# Side-chain chemistry at a nanobody interface with a Bacillaceae thioredoxin family protein

The site examined on this thioredoxin family protein from Bacillaceae posed a problem of mixed chemistry. Nonpolar side chains on its strands lay among acidic and basic residues, so a binder had to cover hydrophobic surface without burying charges unpaired. All structures and effects described here came from comparing computed models of the complex, and none was measured.

Target sequence: MTLQEWELSEFQENVEGKKTFAYYLYTPMCGTCQVASKMLEVAKELTPDFIIGKSDLNFVPLLANRYEVESVPCLIIFEDGYPIDKIYAFRSVPDLLEKLNREKL

Starting nanobody (VHH): QVQLVESGGGLVQAGGSLRLSCAASGIDFNTYILAWYRQDPGKQRALVARIMPDGGARYDDSVKGRFTISRDNAKNTVHLQMNSLKPEDTAVYYCNARDYVSGQDYWGQGTQVTVSS

Predicted structure:
């Protein structure tokens, strides 16, 4: 299944709502982002209850500063509206599933 | 320069209580996610409790209702109140502080908790 594209306001609503979710940041000109996106789509299919959204970093540039995003692709895992992990290495779907569930309480 | 120092560990009989404390120097806890982890011999550290900057707390299922994490940002401390202790709670407990913006982690040296039957 395709990941939902979030506007900045939708991202902010999930943070303010103290939700637990993963947020994927990419750019269209990023070759490795296509591979990362496919891996996340498979991971989402395997964990359908987990909220996952995405944004093109060009449309949310303030978030790069806010969360000190160093490069794309970047997956930020939020718990109760706080970022608890930043992931730049998309090694495999099993690895991503472990990270989505790692240190969850 | 950053230092986290745990205290309050020790030997206690099953059913007893301990209060772990962690004091920080070199950072202000205000913007940090704080946590307690435990480590059994030969195993990886496991998350026990986590408390967010706004005070929201979460617990591993095995300790819910028995343990309480709290923070005092003014005193730069985090605590773990451990009630109704069981022998299986025996472990080294570590204080952790994570800057949620940069992702930088800091760890204490650990404090031994031993629960005798």
């Amino acid at each position: 299944m395709t990941l939902q594209e979030w506007e900045l306001s939708e991202f902010q609503e999930n943070v303010e709502g103290k939700k637990t979710f993963a947020y994927y940041l990419y750019t269209p000109m990023c070759g490795t982002c296509q591979v990362a996106s496919k891996m996340l789509e498979v991971a989402k299919e395997l964990t359908p209850d987990f909220i996952i959204g995405k944004s093109d970093l060009n449309f949310v540039p303030l978030l790069a500063n806010r969360y000190e995003v160093e490069s794309v692709p970047c997956l930020i895992i939020f718990e109760d509206g706080y970022p608890i992990d930043k992931i730049y290495a998309f090694r495999s779907v099993p690895d991503l599933l472990e990270k989505l569930n790692r240190e969850k309480l | 320069q950053v230092q986290l120092v745990e205290s309050g560990g020790g030997l206690v009989q099953a059913g007893g209580s301990l209060r772990l404390s962690c004091a920080a120097s070199g950072i202000d806890f205000n913007t940090y996610i704080l946590a307690w982890y435990r480590q059994d011999p030969g195993k990886q550290r496991a998350l026990v409790a986590r408390i967010m900057p706004d005070g929201g707390a979460r617990y591993d299922d095995s300790v819910k209702g028995r343990f309480t994490i709290s923070r005092d940002n003014a005193k730069n401390t985090v605590h773990l109140q451990m009630n109704s202790l069981k022998p299986e709670d025996t472990a080294v407990y570590y204080c952790n502080a994570r800057d949620y913006v940069s992702g930088q982690d800091y760890w204490g040296q650990g404090t031994q908790v031993t629960v005798s039957s």

Residues were numbered sequentially along each chain, not by an antibody scheme. Every substitution was in the binder, and each candidate was built from, and compared with, the best design so far.

## CDR2 and the neighboring loops

The first candidate combined p.Ile33Pro/p.Tyr59Gln. In CDR1, Ile33 had grazed target Tyr82, Pro83 and Ile84, while Tyr59 in CDR2 had brushed target Leu105. Carrying these substitutions, the binder formed a predicted interaction that roughly matched that of the starting design, which was retained. Both new residues remained marginal contacts, so little was probably at stake.

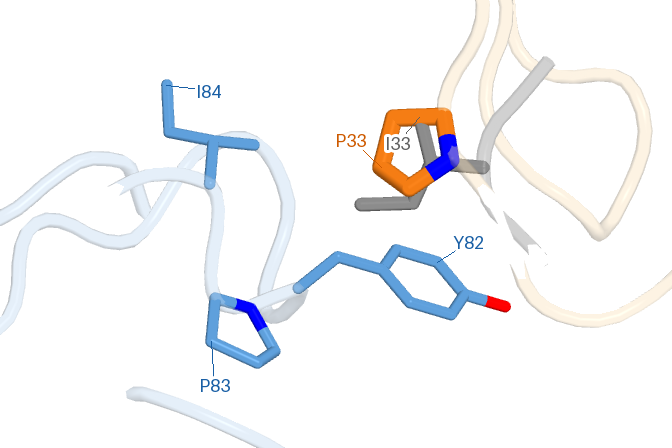
The p.Ile33Pro substitution beside target Tyr82, Pro83 and Ile84, with the old side chain gray, the new one orange and target residues blue. Here and below, any dashes link polar atoms that lie close in one sampled model; the text counts only contacts that most of the models share.

In p.Asp54Thr/p.Tyr59Lys, the second position was varied again alongside CDR2 Asp54, which had formed a salt bridge with target Lys18 and rested against target Tyr82. When the pair was introduced, predicted binding was greatly weakened, and the binder could not be placed reliably. Threonine lacks the charge to pair with lysine, a possible cause, although Lys59 may have contributed.

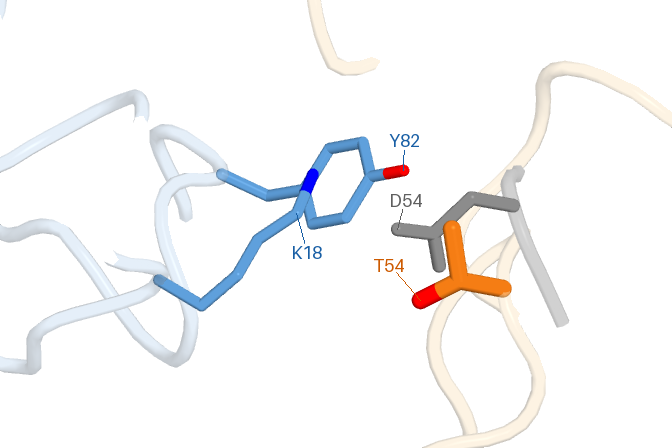
The p.Asp54Thr substitution near target Lys18 and Tyr82.

The pair p.Phe29Leu/p.Gly103Asn altered CDR1 and CDR3 residues that had no stable contact with the target. Its predicted effect on binding was favorable, and it became the best design so far. Leu29 stayed clear, Asn103 only skimmed target Lys86, and some contacts elsewhere lapsed, so the interface did not explain the gain.

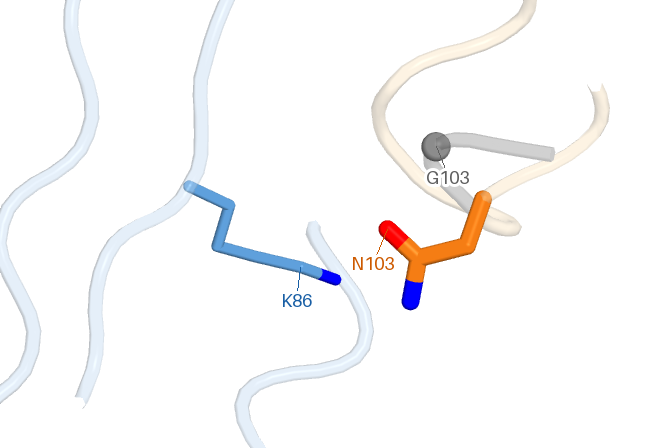
The p.Gly103Asn substitution beside target Lys86.

Next came p.Arg50Ile/p.Pro53His/p.Val101Glu. In CDR2, Arg50 had paired with target Glu79 and Glu103, and Pro53 had lain against target Tyr82. CDR3 Val101 had touched target Tyr67 and Glu68, with a backbone hydrogen bond to Lys86. The candidate formed a much weaker predicted interaction and had no dependable binding mode. Removing a cation from the target's acids and adding an anion beside its Glu68 were both plausible causes.

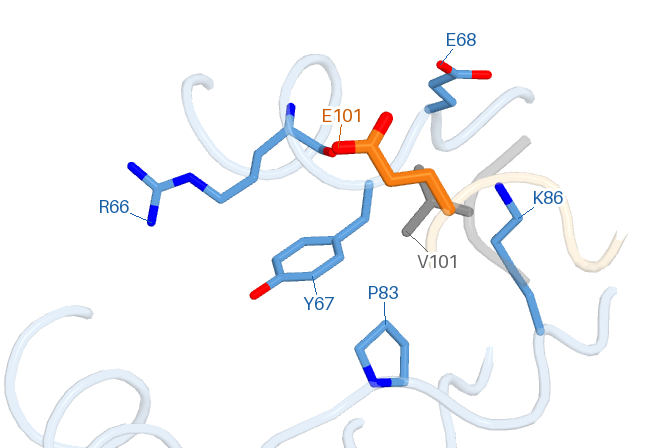
The p.Val101Glu substitution, laid onto the earlier pose, near target Tyr67, Glu68 and Lys86.

The substitutions p.Arg50Lys/p.Arg58Ala addressed both CDR2 arginines. Besides the salt bridges of Arg50, they involved that of Arg58 with target Asp80, and its contacts with target Glu79 and Leu105. With them, modelled binding was greatly weakened and the orientation became uncertain. Lysine keeps the charge but lacks arginine's broad hydrogen-bonding group, and alanine offers neither, so this acidic surface was probably left poorly paired.

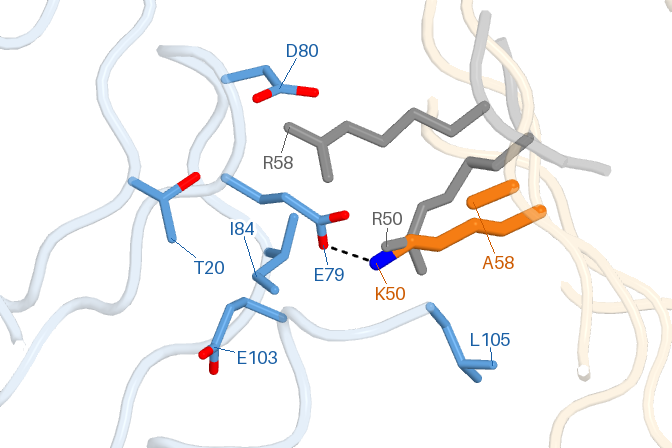
The p.Arg50Lys/p.Arg58Ala substitutions near target Glu79, Asp80, Glu103 and Leu105.

In p.Pro53Val/p.Asp54Tyr/p.Arg98Lys, the first two residues had adjoined target Tyr82, with Asp54 also pairing with target Lys18. CDR3 Arg98 had no persistent partner at this stage. The predicted effect was strongly unfavorable, and no trustworthy complex emerged. The compact proline and aspartate may have shaped the loop in a way their replacements could not.

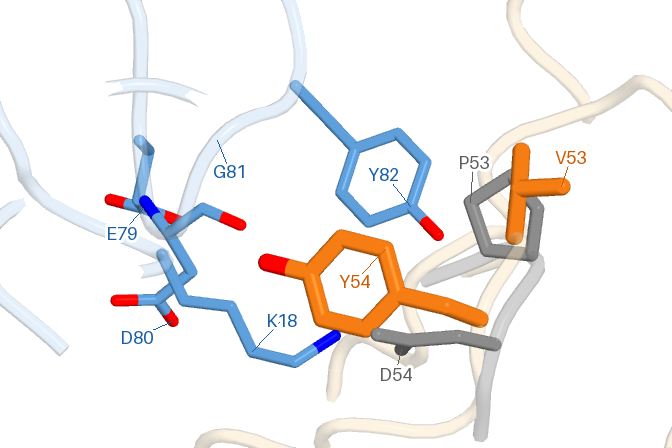
The p.Pro53Val/p.Asp54Tyr substitutions, laid onto the earlier pose, near target Lys18, Asp80 and Tyr82.

The pair p.Asp54Gln/p.Ser102Leu replaced the same aspartate and a CDR3 serine that had lightly touched target Glu68. Carrying it, the binder formed a far weaker predicted interaction, again without a reliable placement. Threonine, tyrosine and glutamine had now each accompanied such a loss, which implicated Asp54, although it was never changed alone.

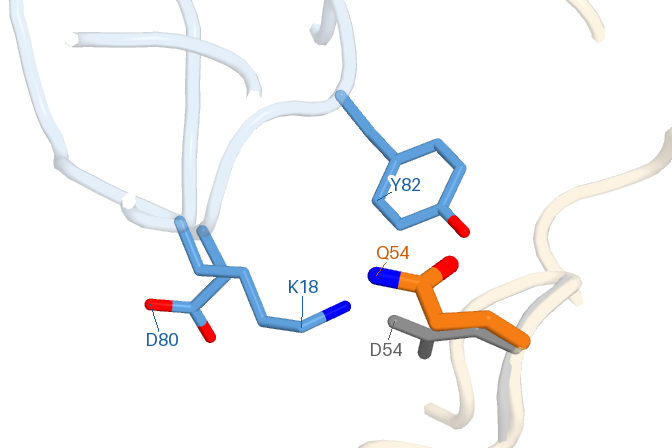
The p.Asp54Gln substitution, laid onto the earlier pose, near target Lys18, Asp80 and Tyr82.

## The target strand from Tyr82 to Lys86

The candidate p.Ile33Phe/p.Met52Tyr/p.Tyr100Phe changed a residue in each CDR. Ile33 had only grazed this strand, Met52 had lain against target Glu79 and Tyr82, and Tyr100 had covered target Pro83 to Asp85. When these substitutions were introduced, predicted binding was greatly improved, and all were carried forward.

The binder shifted. Phe33 settled onto target Tyr82, Pro83 and Ile84, Tyr52 hydrogen-bonded to target Glu79 and Asp80, and Phe100 extended its contacts to target Tyr67, Ile76 and Lys86. Fuller nonpolar coverage and new polar pairing probably both helped. Binder Asp54 lost its salt bridge, which was evidently dispensable in this pose.

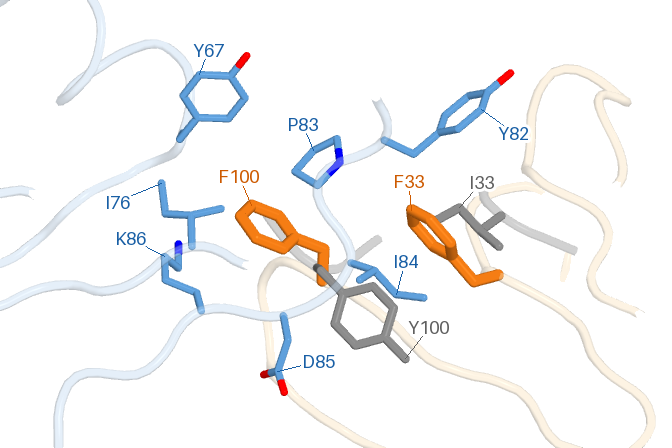
The p.Ile33Phe/p.Tyr100Phe substitutions with target Tyr67, Ile76 and Tyr82 to Lys86.

The substitutions p.Phe33Val/p.Phe100Tyr replaced both phenylalanines covering that strand. Their predicted effect was strongly unfavorable. Val33 reached only target Ile84, and Tyr100 only target Pro83 and Ile84. Valine was probably too small to span the surface, while the tyrosine hydroxyl may have hindered close seating.

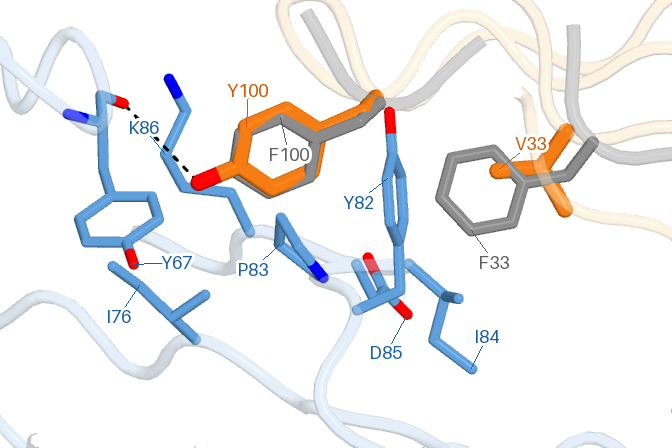
The p.Phe33Val/p.Phe100Tyr substitutions with target Tyr67, Ile76 and Tyr82 to Lys86.

In p.Val101Phe/p.Gln104Val, both in CDR3, Val101 had touched target Glu68 and Gln104 had no steady partner. Carrying the pair, the binder formed a stronger predicted interaction and became the best design so far. Phe101 lay against target Tyr67 as well as Glu68, while Val104 stayed off the interface. The added aromatic contact was a likely, though not isolated, source of the gain.

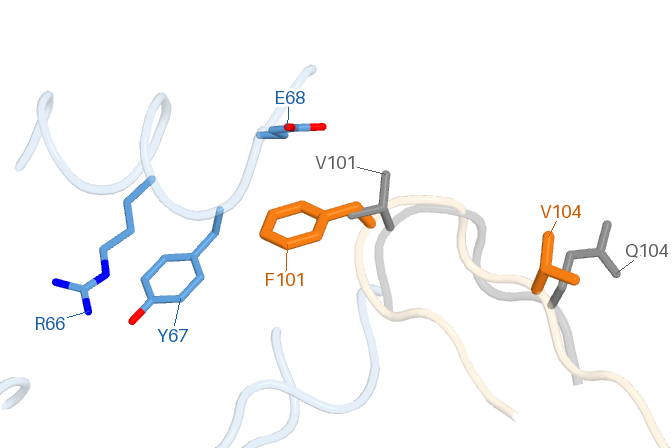
The p.Val101Phe/p.Gln104Val substitutions near target Arg66, Tyr67 and Glu68.

The pair p.Phe33Ile/p.Phe100Tyr restored the starting residues in place of the rings covering target Tyr82 to Lys86. When it was introduced, predicted binding was weakened. This time Tyr100 kept the phenylalanine's contacts and hydrogen-bonded to the backbone of target Tyr67, but Ile33 reached only target Ile84. Reduced coverage at position 33 thus seemed the likelier cause, though burying a hydroxyl could also have had a cost.

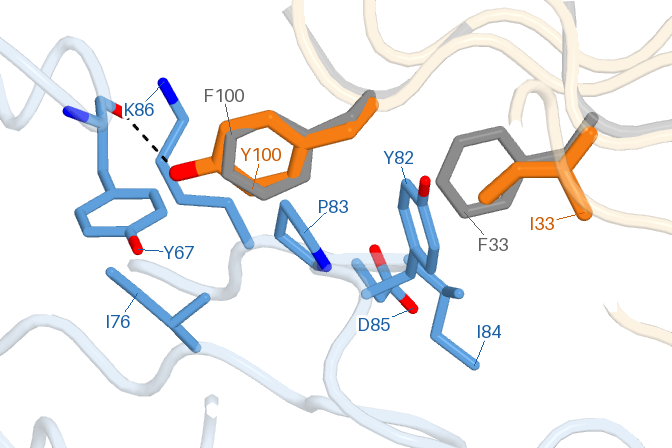
The p.Phe33Ile/p.Phe100Tyr substitutions with target Tyr67, Ile76 and Tyr82 to Lys86.

## The acidic edge at target Glu79 and Asp80

In p.Tyr52Arg/p.Asn103Gly, Tyr52 had hydrogen-bonded to both acids and leaned on target Tyr82, while Asn103 had skimmed target Asp85 and Lys86. The predicted effect was strongly unfavorable. Arg52 formed salt bridges with both acids, but the binder moved, its Phe33 leaving target Pro83 and its framework Tyr37 leaving target Arg102 and Leu105. Charge pairing apparently did not compensate for the altered fit.

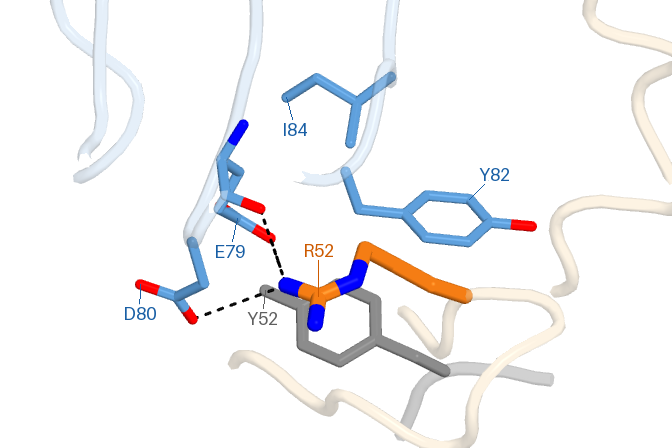
The p.Tyr52Arg substitution among target Glu79, Asp80, Tyr82 and Ile84.

The pair p.Tyr52Phe/p.Asn103Gly replaced the same residues, with the same prior contacts. Carrying it, the binder formed a weaker predicted interaction than the best design so far. Phe52 rested on target Glu79, Asp80 and Tyr82 without hydrogen bonds, and Gly103 made no stable contact. Because this candidate differed from the preceding one only at position 52, its smaller loss showed that the ring suited the site better than arginine. The remaining deficit could reflect the missing hydroxyl, Gly103 or both.

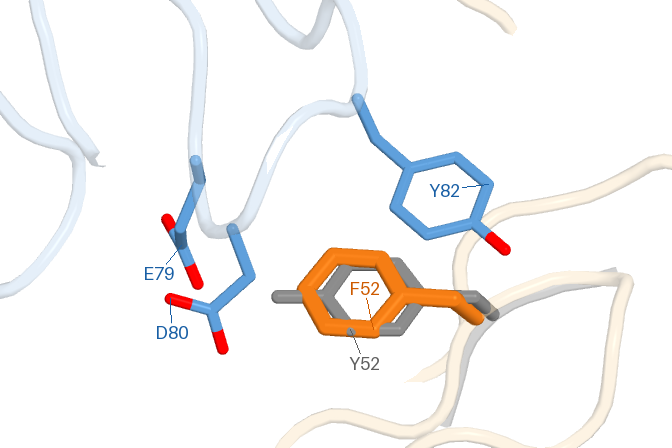
The p.Tyr52Phe substitution beside target Glu79, Asp80 and Tyr82.

The substitutions p.Arg58Asn/p.Asp105Asn neutralized two charges. Arg58 had paired with target Asp80 and Glu103, and CDR3 Asp105 with target Arg102. When they were introduced, computed binding was greatly weakened. Asn58 hydrogen-bonded to target Asp80 and Arg102, Asn105 lost contact, and several framework contacts with the target's C-terminal tail disappeared. Neutral amides were probably poor replacements for the salt bridges.

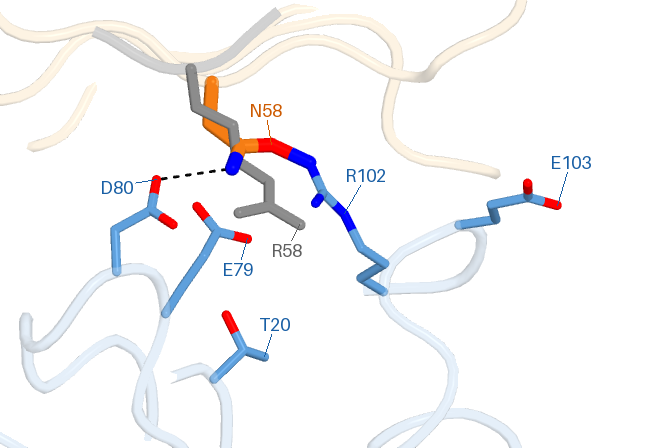
The p.Arg58Asn substitution near target Glu79, Asp80, Arg102 and Glu103.

In p.Tyr52Arg/p.Arg58Met, both original residues had engaged target Asp80, through a hydrogen bond and a salt bridge respectively. The predicted effect was strongly unfavorable, with no credible docking arrangement. An arginine at position 52 apparently could not stand in for one at position 58.

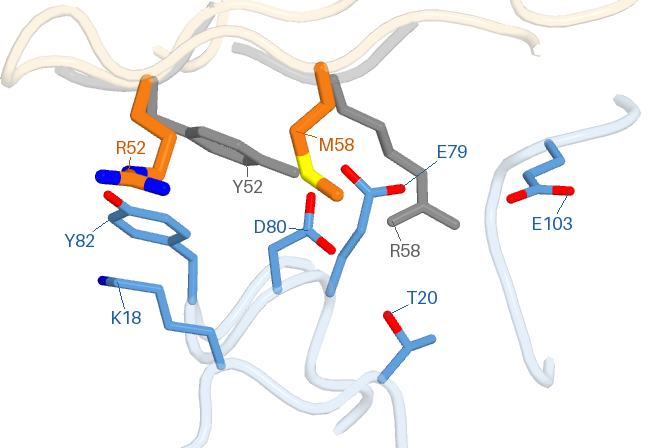
The p.Tyr52Arg/p.Arg58Met substitutions, laid onto the earlier pose, near target Glu79, Asp80, Tyr82 and Glu103.

## CDR1, CDR3 and the flanks of the interface

The candidate p.Phe33Ser/p.Tyr52Trp/p.Arg98Lys replaced the two rings beside target Tyr82, together with an arginine that now paired with target Asp85 and hydrogen-bonded to the backbone of target Ile84. It formed a much weaker predicted interaction. Ser33 scarcely reached target Ile84, Trp52 made no hydrogen bonds to the acids, and Lys98 kept the salt bridge but not the backbone bond. Any of these losses could have contributed.

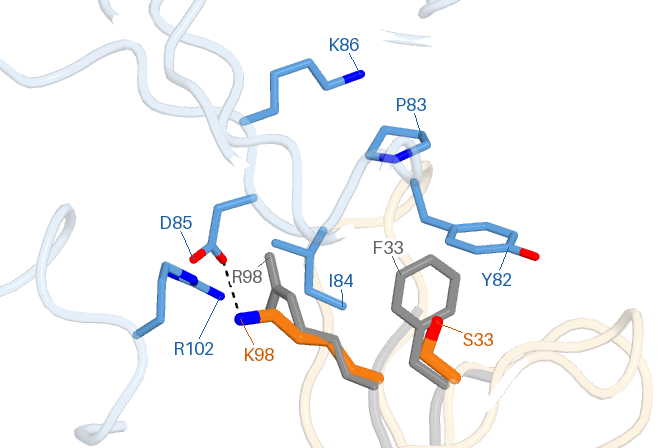
The p.Phe33Ser/p.Arg98Lys substitutions near target Tyr82 to Lys86 and Arg102.

In p.Tyr52Met/p.Asp54Gln/p.Phe101Tyr, Tyr52 had bonded to the acidic edge, Asp54 had hydrogen-bonded to target Tyr82, and Phe101 had covered target Tyr67 and Glu68. With these substitutions, predicted binding was greatly weakened and the binder's position was unresolved. Both CDR2 changes had drawbacks suggested by earlier candidates, so Tyr101 could not be judged separately.

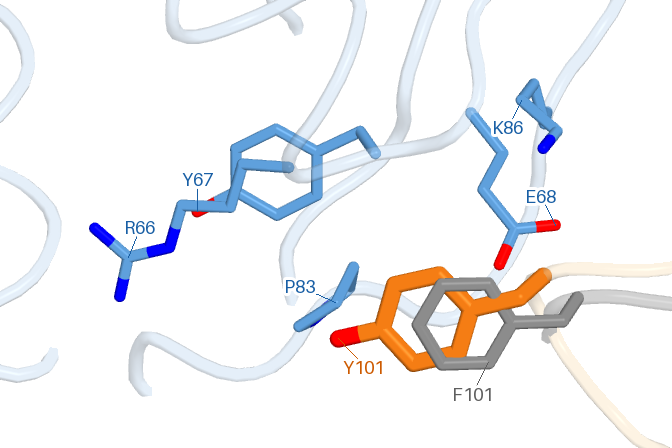
The p.Phe101Tyr substitution, laid onto the earlier pose, near target Tyr67, Glu68 and Lys86.

The pair p.Tyr32Val/p.Ser102Lys changed CDR1 and CDR3 residues with no lasting target contact. Its predicted effect was favorable, and it was retained. Neither new residue engaged the target, but binder Pro53 returned to target Tyr82 and binder Asn103 hydrogen-bonded to the backbone of target Lys86. An indirect effect on loop shape was possible, but the contacts did not establish a cause.

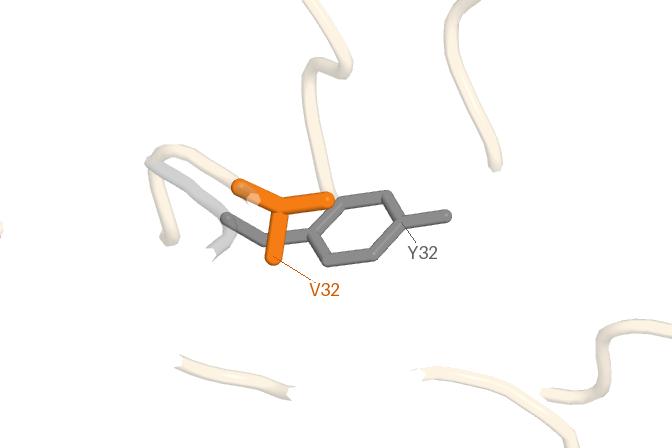
The p.Tyr32Val substitution, with no target residue close enough to be drawn.

## What the target asked of a binder

That candidate was the best overall, with a confidently modelled interface and far better predicted binding than the start. It carried p.Phe29Leu/p.Tyr32Val/p.Ile33Phe/p.Met52Tyr/p.Tyr100Phe/p.Val101Phe/p.Ser102Lys/p.Gly103Asn/p.Gln104Val.

Final sequence: QVQLVESGGGLVQAGGSLRLSCAASGIDLNTVFLAWYRQDPGKQRALVARIYPDGGARYDDSVKGRFTISRDNAKNTVHLQMNSLKPEDTAVYYCNARDFFKNVDYWGQGTQVTVSS

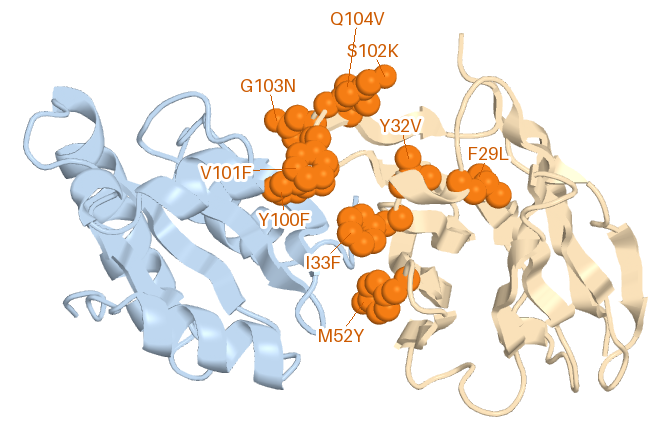
The final complex, with the target pale blue, the binder pale orange and side chains differing from the start shown as orange spheres.

The predictions favored aromatic coverage of the target's strand and adjoining Tyr67, supplied by phenylalanines at binder positions 33, 100 and 101. At position 52 they favored tyrosine, whose ring rested on target Tyr82 while its hydroxyl could bond to the acidic edge.

Around this core, they favored keeping binder Arg50 and Arg58 against target Glu79, Asp80 and Glu103, binder Arg98 against target Asp85, and binder Asp105 against target Arg102. Binder Pro53 and Asp54 were best left beside target Tyr82, with Asn103 near target Lys86 and the framework holding the target's tail.

The predictions argued against smaller residues in place of binder Phe33, arginine at position 52, an acid at position 101, and replacement of Asp54 or the interface arginines, even by lysine. Since substitutions were always made in combination, most of these preferences remained inferences about individual positions.